Designing a nanobody against a UPF0102 protein

How can a nanobody grip a site that is part helix and part strand, with charged groups scattered among oily and aromatic ones? Burying nonpolar surface helps, but any polar group that loses its water needs a new partner. The target here is UPF0102 protein SAMN05443637_12378 from Actinomycetes. All structures and binding effects below are model predictions, not experimental findings.

Target sequence: MAAKDDLGRRGEDIAVRYLEHQGMVVLSRNWRCRAGELDVVATDAHQLVVCEVKTRSSERFGAPAEAVDPKKAGRIKRVTQAWLAAHRVRWCDLRFDVVAVVAEPGAPARITHYRSAF

Starting nanobody: QVQLVETGGGLVQAGGSLRLSCVASGGVSSIDWMGWFRQAPGKERDFVAGIVFSDGFLYYQDSVKGRFTISRDNAKNTVYLQMNSLKPEDTAVYYCKAFLKRRVPFTPLAAVWGRGTLVTVSS

The predicted pose of the binder on its target:
Amino acid sequence: MAAKDDLGRRGEDIAVRYLEHQGMVVLSRNWRCRAGELDVVATDAHQLVVCEVKTRSSERFGAPAEAVDPKKAGRIKRVTQAWLAAHRVRWCDLRFDVVAVVAEPGAPARITHYRSAF
Amino acid sequence: QVQLVETGGGLVQAGGSLRLSCVASGGVSSIDWMGWFRQAPGKERDFVAGIVFSDGFLYYQDSVKGRFTISRDNAKNTVYLQMNSLKPEDTAVYYCKAFLKRRVPFTPLAAVWGRGTLVTVSS
């Protein structure tokens, strides 16, 4: 397994644990369809939250990039519609978050949670 | 029934330090995670730091990087938040939270909150 794939998996595991400790319930991880993929789908009270996870192994220069470019945001929103259809969800209040994780080996993880980021 | 009691809040000048304590009692063997949240007036509670009991994993809100340290004294069932280099934007009520061990997959973790302790950082 390449080092980047392992880092991304670690970052996603950290993000999921963090989200659960915000009181959220994780429903799907790495959900895929023909239109693309969703990193994490969870509930937060009455909202369905689709969370993009961005992971870095260190913070030598500046903070992790948190922005989701408009093209990717559009794709995530289309994949979310597929997720809703596949899970037979007719209507829900949607929220699109970003969780940025700095996951340096041997150090505590650092989290930045951007609610309603896109 | 798990109960959490926070102490250590107070008034401090910018650049100063405070140490918060959260003592857990009742059913403490069921706790899997403890952490700190804070709520400034008119804002939502915001995550600060957490520690997982099973493996000692630590994680922090990035904005407190290098300034705040969470730690645990297993013998005293106490979690601490050492806050250094305090800034006026750190002013908030600080709440201790515990999550209990998961019993049923895909359900919300059972949680307990403390009453909170006020931290005021003056400029």
């Amino acid at each position: 397994m390449a080092a980047k794939d392992d880092l991304g998996r670690r970052g996603e595991d950290i993000a999921v644990r963090y989200l659960e400790h915000q009181g959220m319930v994780v429903l799907s991880r790495n959900w895929r369809c023909r239109a693309g993929e969703l990193d994490v789908v969870a509930t937060d009270a009455h909202q369905l939250v689709v969370c993009e996870v961005k992971t870095r192994s260190s913070e030598r220069f500046g903070a992790p990039a948190e922005a989701v470019d408009p093209k990717k945001a559009g794709r995530i929103k289309r994949v979310t519609q597929a997720w809703l259809a596949a899970h037979r969800v007719r209507w829900c209040d949607l929220r699109f978050d970003v969780v940025a994780v700095v996951a340096e080996p041997g150090a505590p993880a650092r989290i930045t949670h951007y609610r309603s980021a896109f | 029934q798990v109960q959490l009691v926070e102490t250590g809040g107070g008034l401090v000048q910018a650049g100063g330090s405070l140490r918060l304590s959260c003592v857990a009692s009742g059913g403490v063997s069921s706790i899997d995670w403890m952490g700190w949240f804070r709520q400034a007036p008119g804002k939502e509670r915001d995550f600060v730091a957490g520690i997982v009991f099973s493996d000692g994993f630590l994680y922090y809100q990035d904005s407190v990087k290098g300034r705040f340290t969470i730690s645990r004294d297993n013998a005293k069932n106490t979690v601490y938040l050492q806050m250094n280099s305090l800034k006026p934007e750190d002013t908030a009520v600080y709440y201790c939270k515990a999550f209990l061990k998961r019993r049923v997959p895909f359900t919300p973790l059972a949680a307990v909150w403390g009453r909170g302790t006020l931290v005021t950082v003056s400029s």

Numbering runs sequentially along each chain, without an antibody scheme. Mutations are always in the binder, whose variable loops are CDR1, CDR2 and CDR3. Each mutant is made from, and compared with, the working design, the best so far.

Problem: Methionine 34 to isoleucine in CDR1 comes with phenylalanine 57 to valine in CDR2. Met34 has no steady contact, while Phe57 rests against target Ile14 and Ala109. Does the binder become less sticky?

Solution: Yes, it is predicted to be far less sticky. Neither new residue keeps a steady contact. In this setting, valine may be too short to replace the ring.

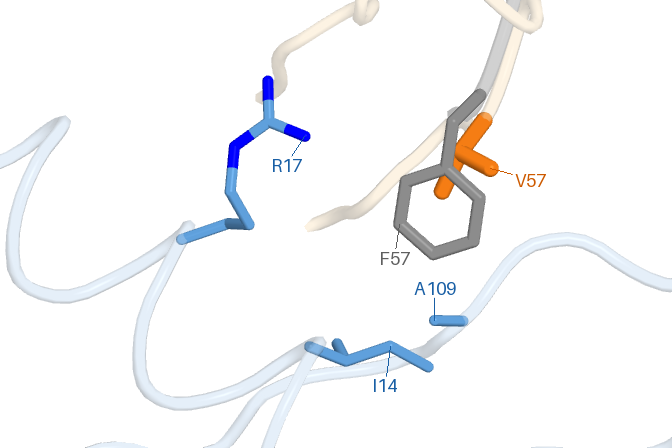
Phenylalanine 57 to valine near target Ile14, Arg17 and Ala109, with the old side chain gray, the new one orange and target residues blue. The close-ups each come from a single predicted structure, whose polar contacts are dashed; the text goes by what most predictions agree on, which may be fewer bonds.

Problem: Phenylalanine 57 to valine now comes with phenylalanine 106 to glycine in CDR3. Phe57 lies against target Ile14 and Ala109; Phe106 grazes target Val25, Val26 and Leu27. What is the verdict?

Solution: Unfavorable, with much weaker predicted binding. Val57 only brushes the target, and Gly106 loses touch. Binder Asp62 also loses its salt bridge to target Arg110, suggesting a wider loosening.

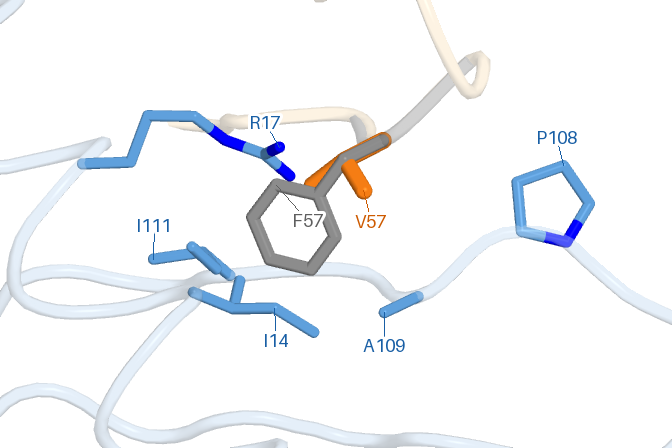
Phenylalanine 57 to valine near target Ile14, Arg17 and Ala109, with the old binder laid onto the new pose.

Problem: Aspartate 32 in CDR1 has no steady contact, and Phe99 in CDR3 leans on target His21. How would aspartate 32 to glutamate with phenylalanine 99 to leucine change engagement?

Solution: Predicted engagement strengthens, and this becomes the working design. Glu32 makes no steady contact, Leu99 still meets target His21, and binder Lys97 gains a hydrogen bond to that histidine's backbone. The smaller leucine may allow a closer approach, though neither mutation is tested alone.

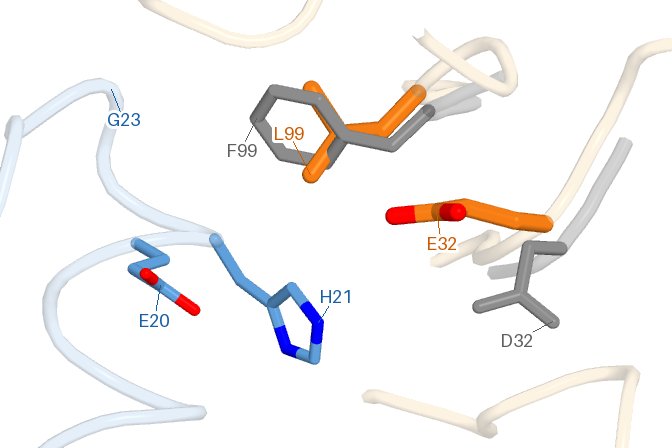
Phenylalanine 99 to leucine and aspartate 32 to glutamate, with target Glu20, His21 and Gly23.

Problem: In CDR2, Asp55 forms a salt bridge with target Arg17, while Tyr59 contacts target Tyr18, His21 and Ala109 and hydrogen-bonds to the histidine. Does aspartate 55 to serine with tyrosine 59 to threonine raise, lower or preserve binding?

Solution: It lowers predicted binding sharply, and no reliable complex emerges. Giving up both a charge pair and a broad aromatic surface probably costs too much.

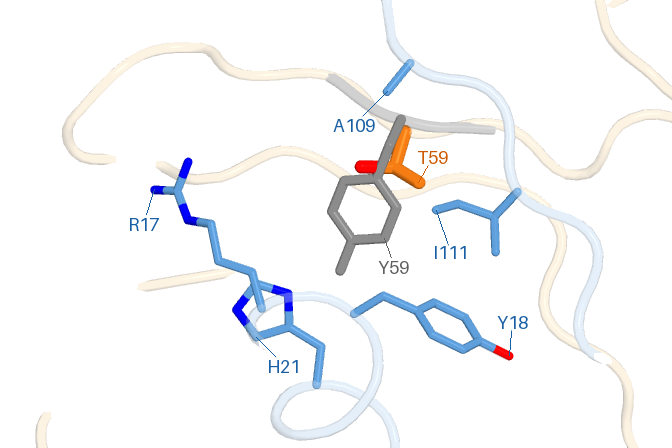
Tyrosine 59 to threonine on the earlier pose, near target Arg17, Tyr18 and His21.

Problem: Trp33 in CDR1 touches and hydrogen-bonds to target His21, and binder Pro108 in CDR3 rests on target Val25. What does tryptophan 33 to leucine with proline 108 to arginine do to affinity?

Solution: Predicted affinity falls steeply. Arg108 keeps the valine contact and hydrogen-bonds to the backbone of target Gly23. Leu33 still touches target His21 but cannot hydrogen-bond through its side chain, and binder Tyr59 stops packing there. Disturbing the histidine's surroundings may outweigh the new bond.

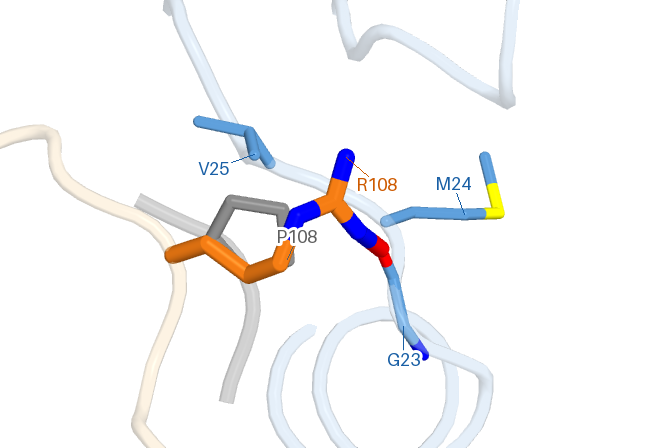
Proline 108 to arginine beside target Gly23, Met24 and Val25.

Problem: Leu58 in CDR2 touches target Pro108 and pairs backbones with target Ala109; Phe106 skims target Val25 and Val26. With leucine 58 to isoleucine and phenylalanine 106 to aspartate, is the binder less sticky?

Solution: No, it is predicted to be about equally sticky, and the working design stays. Ile58 keeps both interactions, as suits a similar nonpolar residue. Asp106 merely brushes target Val25, so the ring probably contributed little.

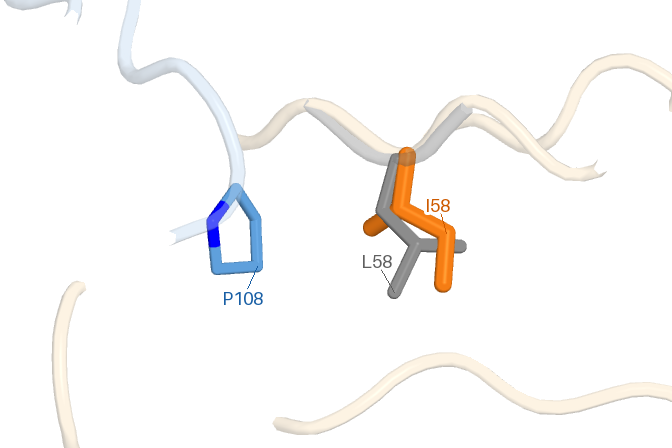
Leucine 58 to isoleucine beside target Pro108.

Problem: Leu99 sits against target His21, with Phe106 at the fringe near target Val25 and Val26. What is the verdict on leucine 99 to tryptophan with phenylalanine 106 to asparagine?

Solution: Unfavorable: modelled binding is far weaker, with no dependable placement. Since position 106 has tolerated aspartate, tryptophan's bulk is the likelier cause.

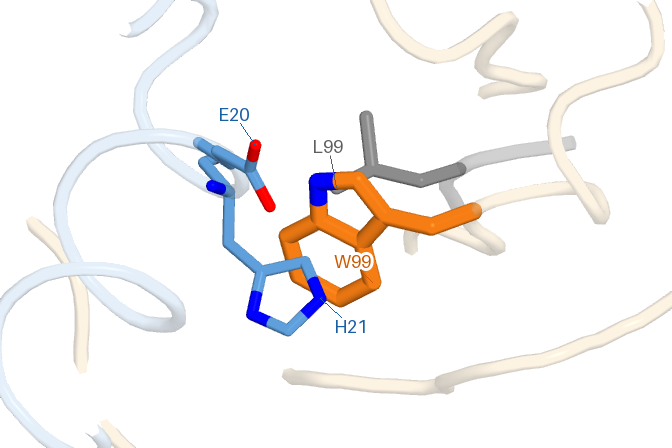
Leucine 99 to tryptophan near target Glu20 and His21.

Problem: Tyr59 and Leu99 both contact target His21, and the tyrosine also reaches target Tyr18 and Ala109. How would tyrosine 59 to arginine with leucine 99 to methionine change engagement?

Solution: Predicted engagement weakens greatly, leaving the pose uncertain. Arginine may be unwelcome because it brings positive charge near target Arg17 and removes an aromatic ring.

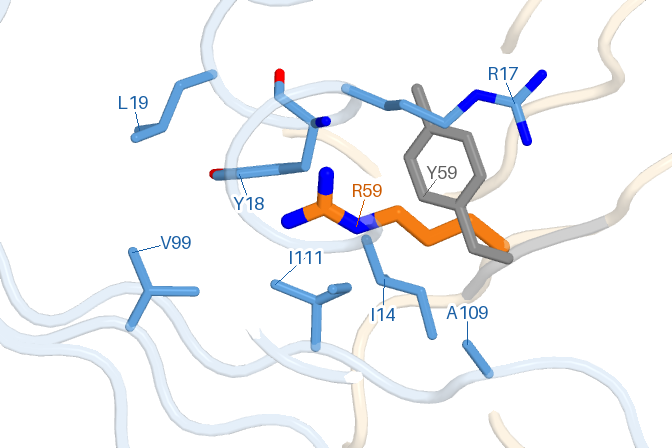
Tyrosine 59 to arginine on the earlier pose, near target Ile14, Arg17, Tyr18 and Ile111.

Problem: Leu99 contacts target His21, while Phe106 lightly touches target Val25 and Val26. Does leucine 99 to tyrosine with phenylalanine 106 to arginine raise, lower or preserve binding?

Solution: It lowers predicted binding. Tyr99 packs against target His21 and hydrogen-bonds to the backbone there and at target Gly23, while Arg106 stays peripheral. Binder Lys97 loses its bond to the histidine's backbone, so the tyrosine may just displace an existing partner.

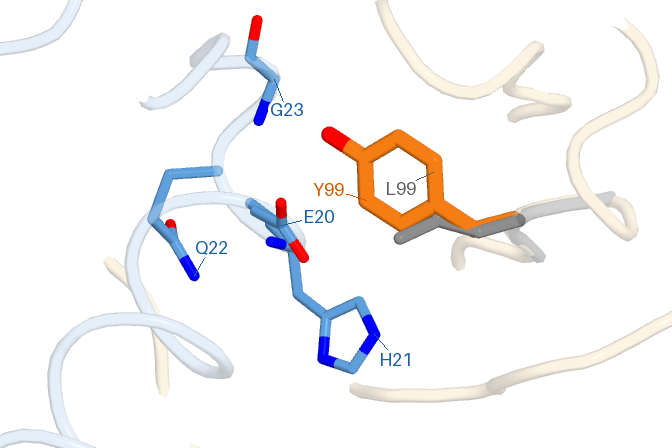
Leucine 99 to tyrosine beside target Glu20, His21, Gln22 and Gly23.

Problem: Tyr59 hydrogen-bonds to target His21 and covers target Tyr18 and Ala109; Lys97 in CDR3 bonds to the histidine's backbone. What does tyrosine 59 to valine with lysine 97 to asparagine do to affinity?

Solution: Predicted affinity drops heavily, and no convincing complex forms. Both shorter side chains probably fall short of the histidine.

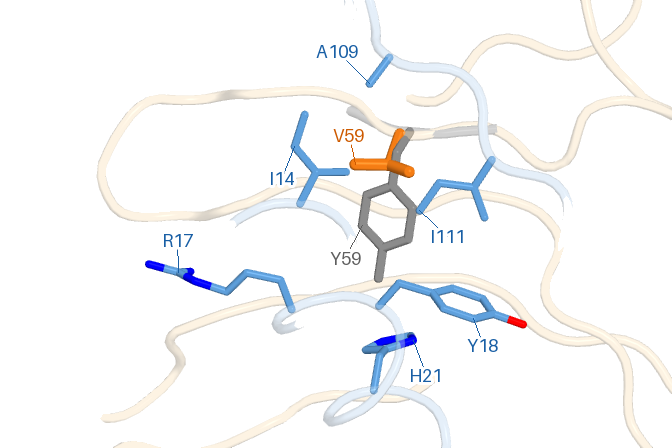
Tyrosine 59 to valine near target Tyr18, His21, Ala109 and Ile111.

Problem: Leu58 touches target Pro108 and pairs backbones with target Ala109, while the binder's own Pro108 meets target Val25. With leucine 58 to proline and proline 108 to leucine, is the binder less sticky?

Solution: Yes, far less sticky by prediction, with no trustworthy pose. Proline has no backbone NH and may disrupt strand pairing at 58, while losing it at 108 may loosen CDR3.

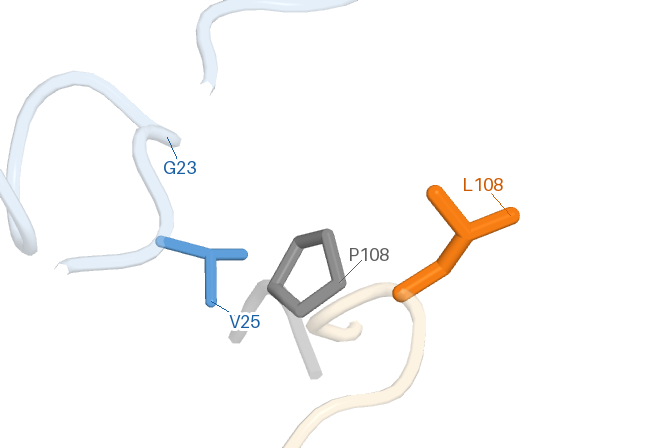
Proline 108 to leucine on the earlier pose, near target Gly23 and Val25.

Problem: Val52 in CDR2 lies against target Arg17, and binder Pro108 against target Val25. What is the verdict on valine 52 to tyrosine with proline 108 to leucine?

Solution: Unfavorable: predicted binding is much weaker, and the placement is unresolved. Tyrosine may crowd the target helix, but the lost proline could equally be responsible.

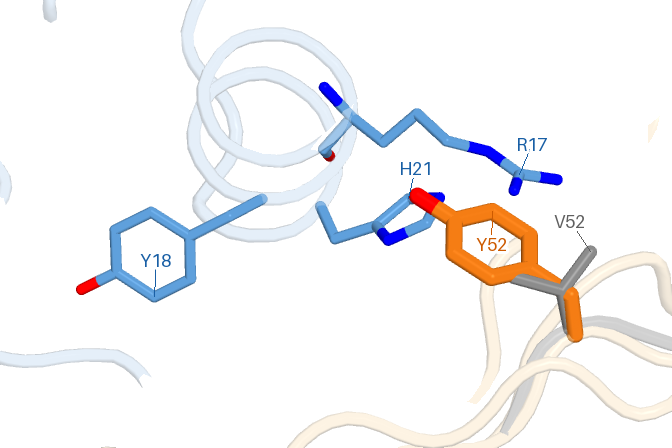
Valine 52 to tyrosine on the earlier pose, near target Arg17, Tyr18 and His21.

Problem: Met34 has no steady contact, and Leu109 in CDR3 only grazes target Glu20 and His21. How would methionine 34 to isoleucine with leucine 109 to tyrosine change engagement?

Solution: Modelled engagement strengthens, and both mutations join the working design. Tyr109 packs against target Glu20, plausibly because its ring reaches farther. Ile34 stays off the interface, so any effect it has is presumably indirect.

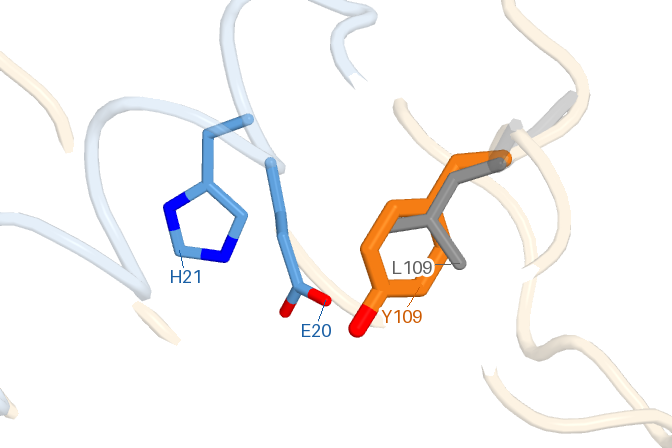
Leucine 109 to tyrosine beside target Glu20 and His21.

Problem: Phe57 now rests on target Ile14 and Arg17, and Phe106 brushes target Val25 and Val26. On this background, does phenylalanine 57 to valine with phenylalanine 106 to glycine raise, lower or preserve binding?

Solution: It raises predicted binding, and both mutations are kept. The pose shifts: Val57 settles against target Ala109, Gly106 makes no steady contact, and binder Glu32 takes over from Trp33 in hydrogen-bonding to target His21. This same pair fared badly earlier, so the intervening mutations probably make the new seating worthwhile.

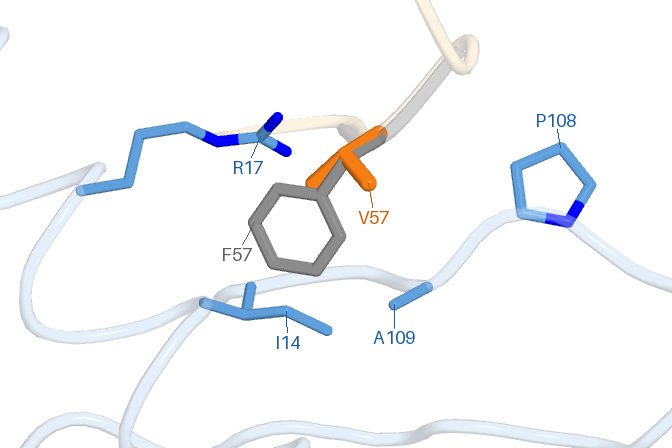
Phenylalanine 57 to valine near target Ile14, Arg17 and Ala109, with the old binder laid onto the new pose.

Problem: Leu58 now pairs backbones with target Ala109 and Ile111 and touches target Arg110; Tyr109 rests on target His21. What does leucine 58 to threonine with tyrosine 109 to arginine do to affinity?

Solution: Predicted affinity falls sharply, without a credible pose. Threonine offers less nonpolar surface and arginine replaces a ring with a charge; either could be the cause.

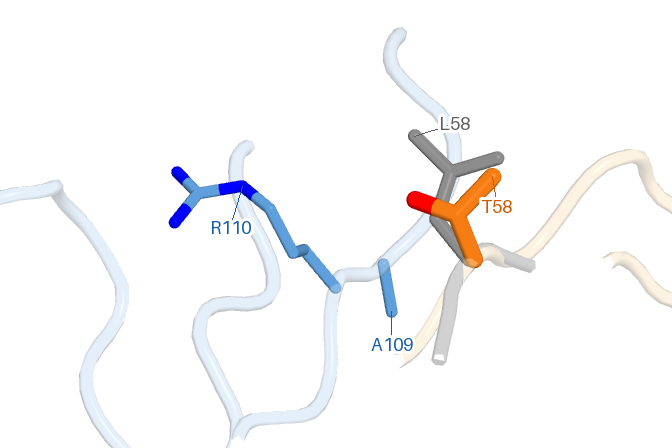
Leucine 58 to threonine on the earlier pose, near target Ala109 and Arg110.

Problem: Ser54 in CDR2 skims target Arg17, while Tyr59 contacts target Tyr18, His21 and Ile111 and hydrogen-bonds to the histidine. With serine 54 to alanine and tyrosine 59 to threonine, is the binder less sticky?

Solution: Yes, it is predicted to be less sticky. Ala54 makes no steady contact. Thr59 retains target Tyr18 and Ile111 but misses His21, which likely explains the decline.

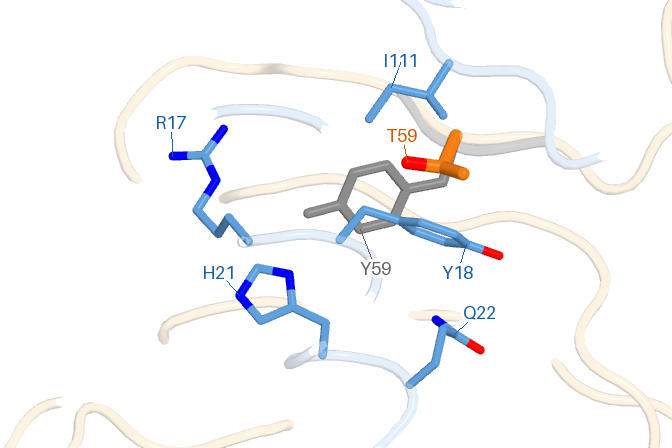
Tyrosine 59 to threonine near target Tyr18, His21 and Ile111.

Problem: Val52 touches target Arg17, and Leu99 touches target His21. What is the verdict on valine 52 to glutamine with leucine 99 to proline?

Solution: Unfavorable, with far weaker computed binding. Both contacts survive and Gln52 hydrogen-bonds to target His21, but the pose shifts and binder Glu32 loses that histidine. Glutamine may compete for it, or proline may reshape CDR3.

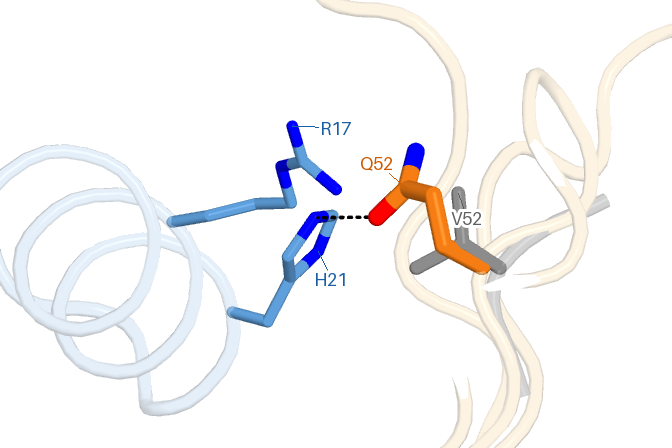
Valine 52 to glutamine near target Arg17 and His21, with the old binder laid onto the new pose.

Problem: Glu32 touches and hydrogen-bonds to target His21; Leu58 pairs with target Ala109 and Ile111 and lies against Arg110. How would glutamate 32 to aspartate with leucine 58 to lysine change engagement?

Solution: Predicted engagement weakens greatly. Asp32 loses contact, Lys58 only brushes target Pro108 and Ala109, and the shifted binder loses its backbone bonds to target His113. Aspartate may be too short, and lysine may be repelled by target Arg110.

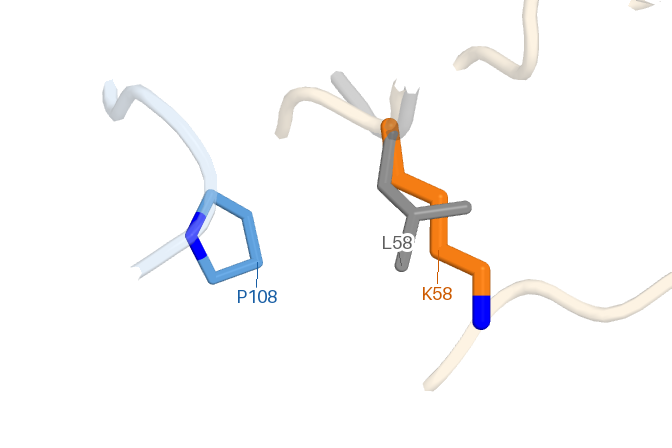
Leucine 58 to lysine near target Pro108, with the old binder laid onto the new pose.

The best design overall carries Glu32, Ile34, Val57, Leu99, Gly106 and Tyr109. It is predicted to bind far better than the start, with a confidently modelled interface.

Final nanobody: QVQLVETGGGLVQAGGSLRLSCVASGGVSSIEWIGWFRQAPGKERDFVAGIVFSDGVLYYQDSVKGRFTISRDNAKNTVYLQMNSLKPEDTAVYYCKALLKRRVPGTPYAAVWGRGTLVTVSS

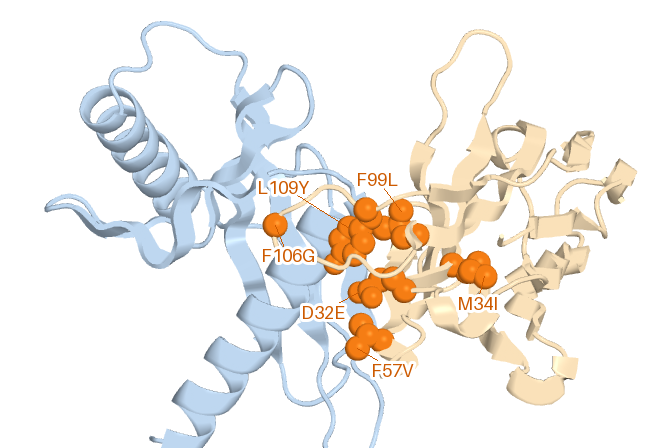
The final complex, with the target pale blue, the binder pale orange and side chains that differ from the start as orange spheres.

What does this target want? The predictions favor surrounding its His21 with aromatic residues at binder positions 33, 59 and 109, leucine at 99 and glutamate at 32. Every mutant replacing Tyr59 fares worse, though always alongside a second mutation. Farther along the helix, the favored design sets a compact Val52 and an acidic Asp55 against target Arg17, pairs Arg102 with target Glu20, and rests framework Phe47 on target Tyr18 and Gln22.

Along the target's strand, the predictions favor backbone pairing from binder Leu58, Tyr60 and Asp62 to target Ala109, Ile111 and His113, with binder Lys65 bridging to target Glu59 nearby. Position 58 seems to need a nonpolar side chain such as leucine or isoleucine. Valine at 57 with glycine at 106 helps only after the other changes.

They argue against proline, threonine or lysine at 58, large rings at 52 or 99, and replacing binder Pro108, although these come from paired mutations. They also discourage adding a hydrogen bond at the expense of existing contacts around target His21.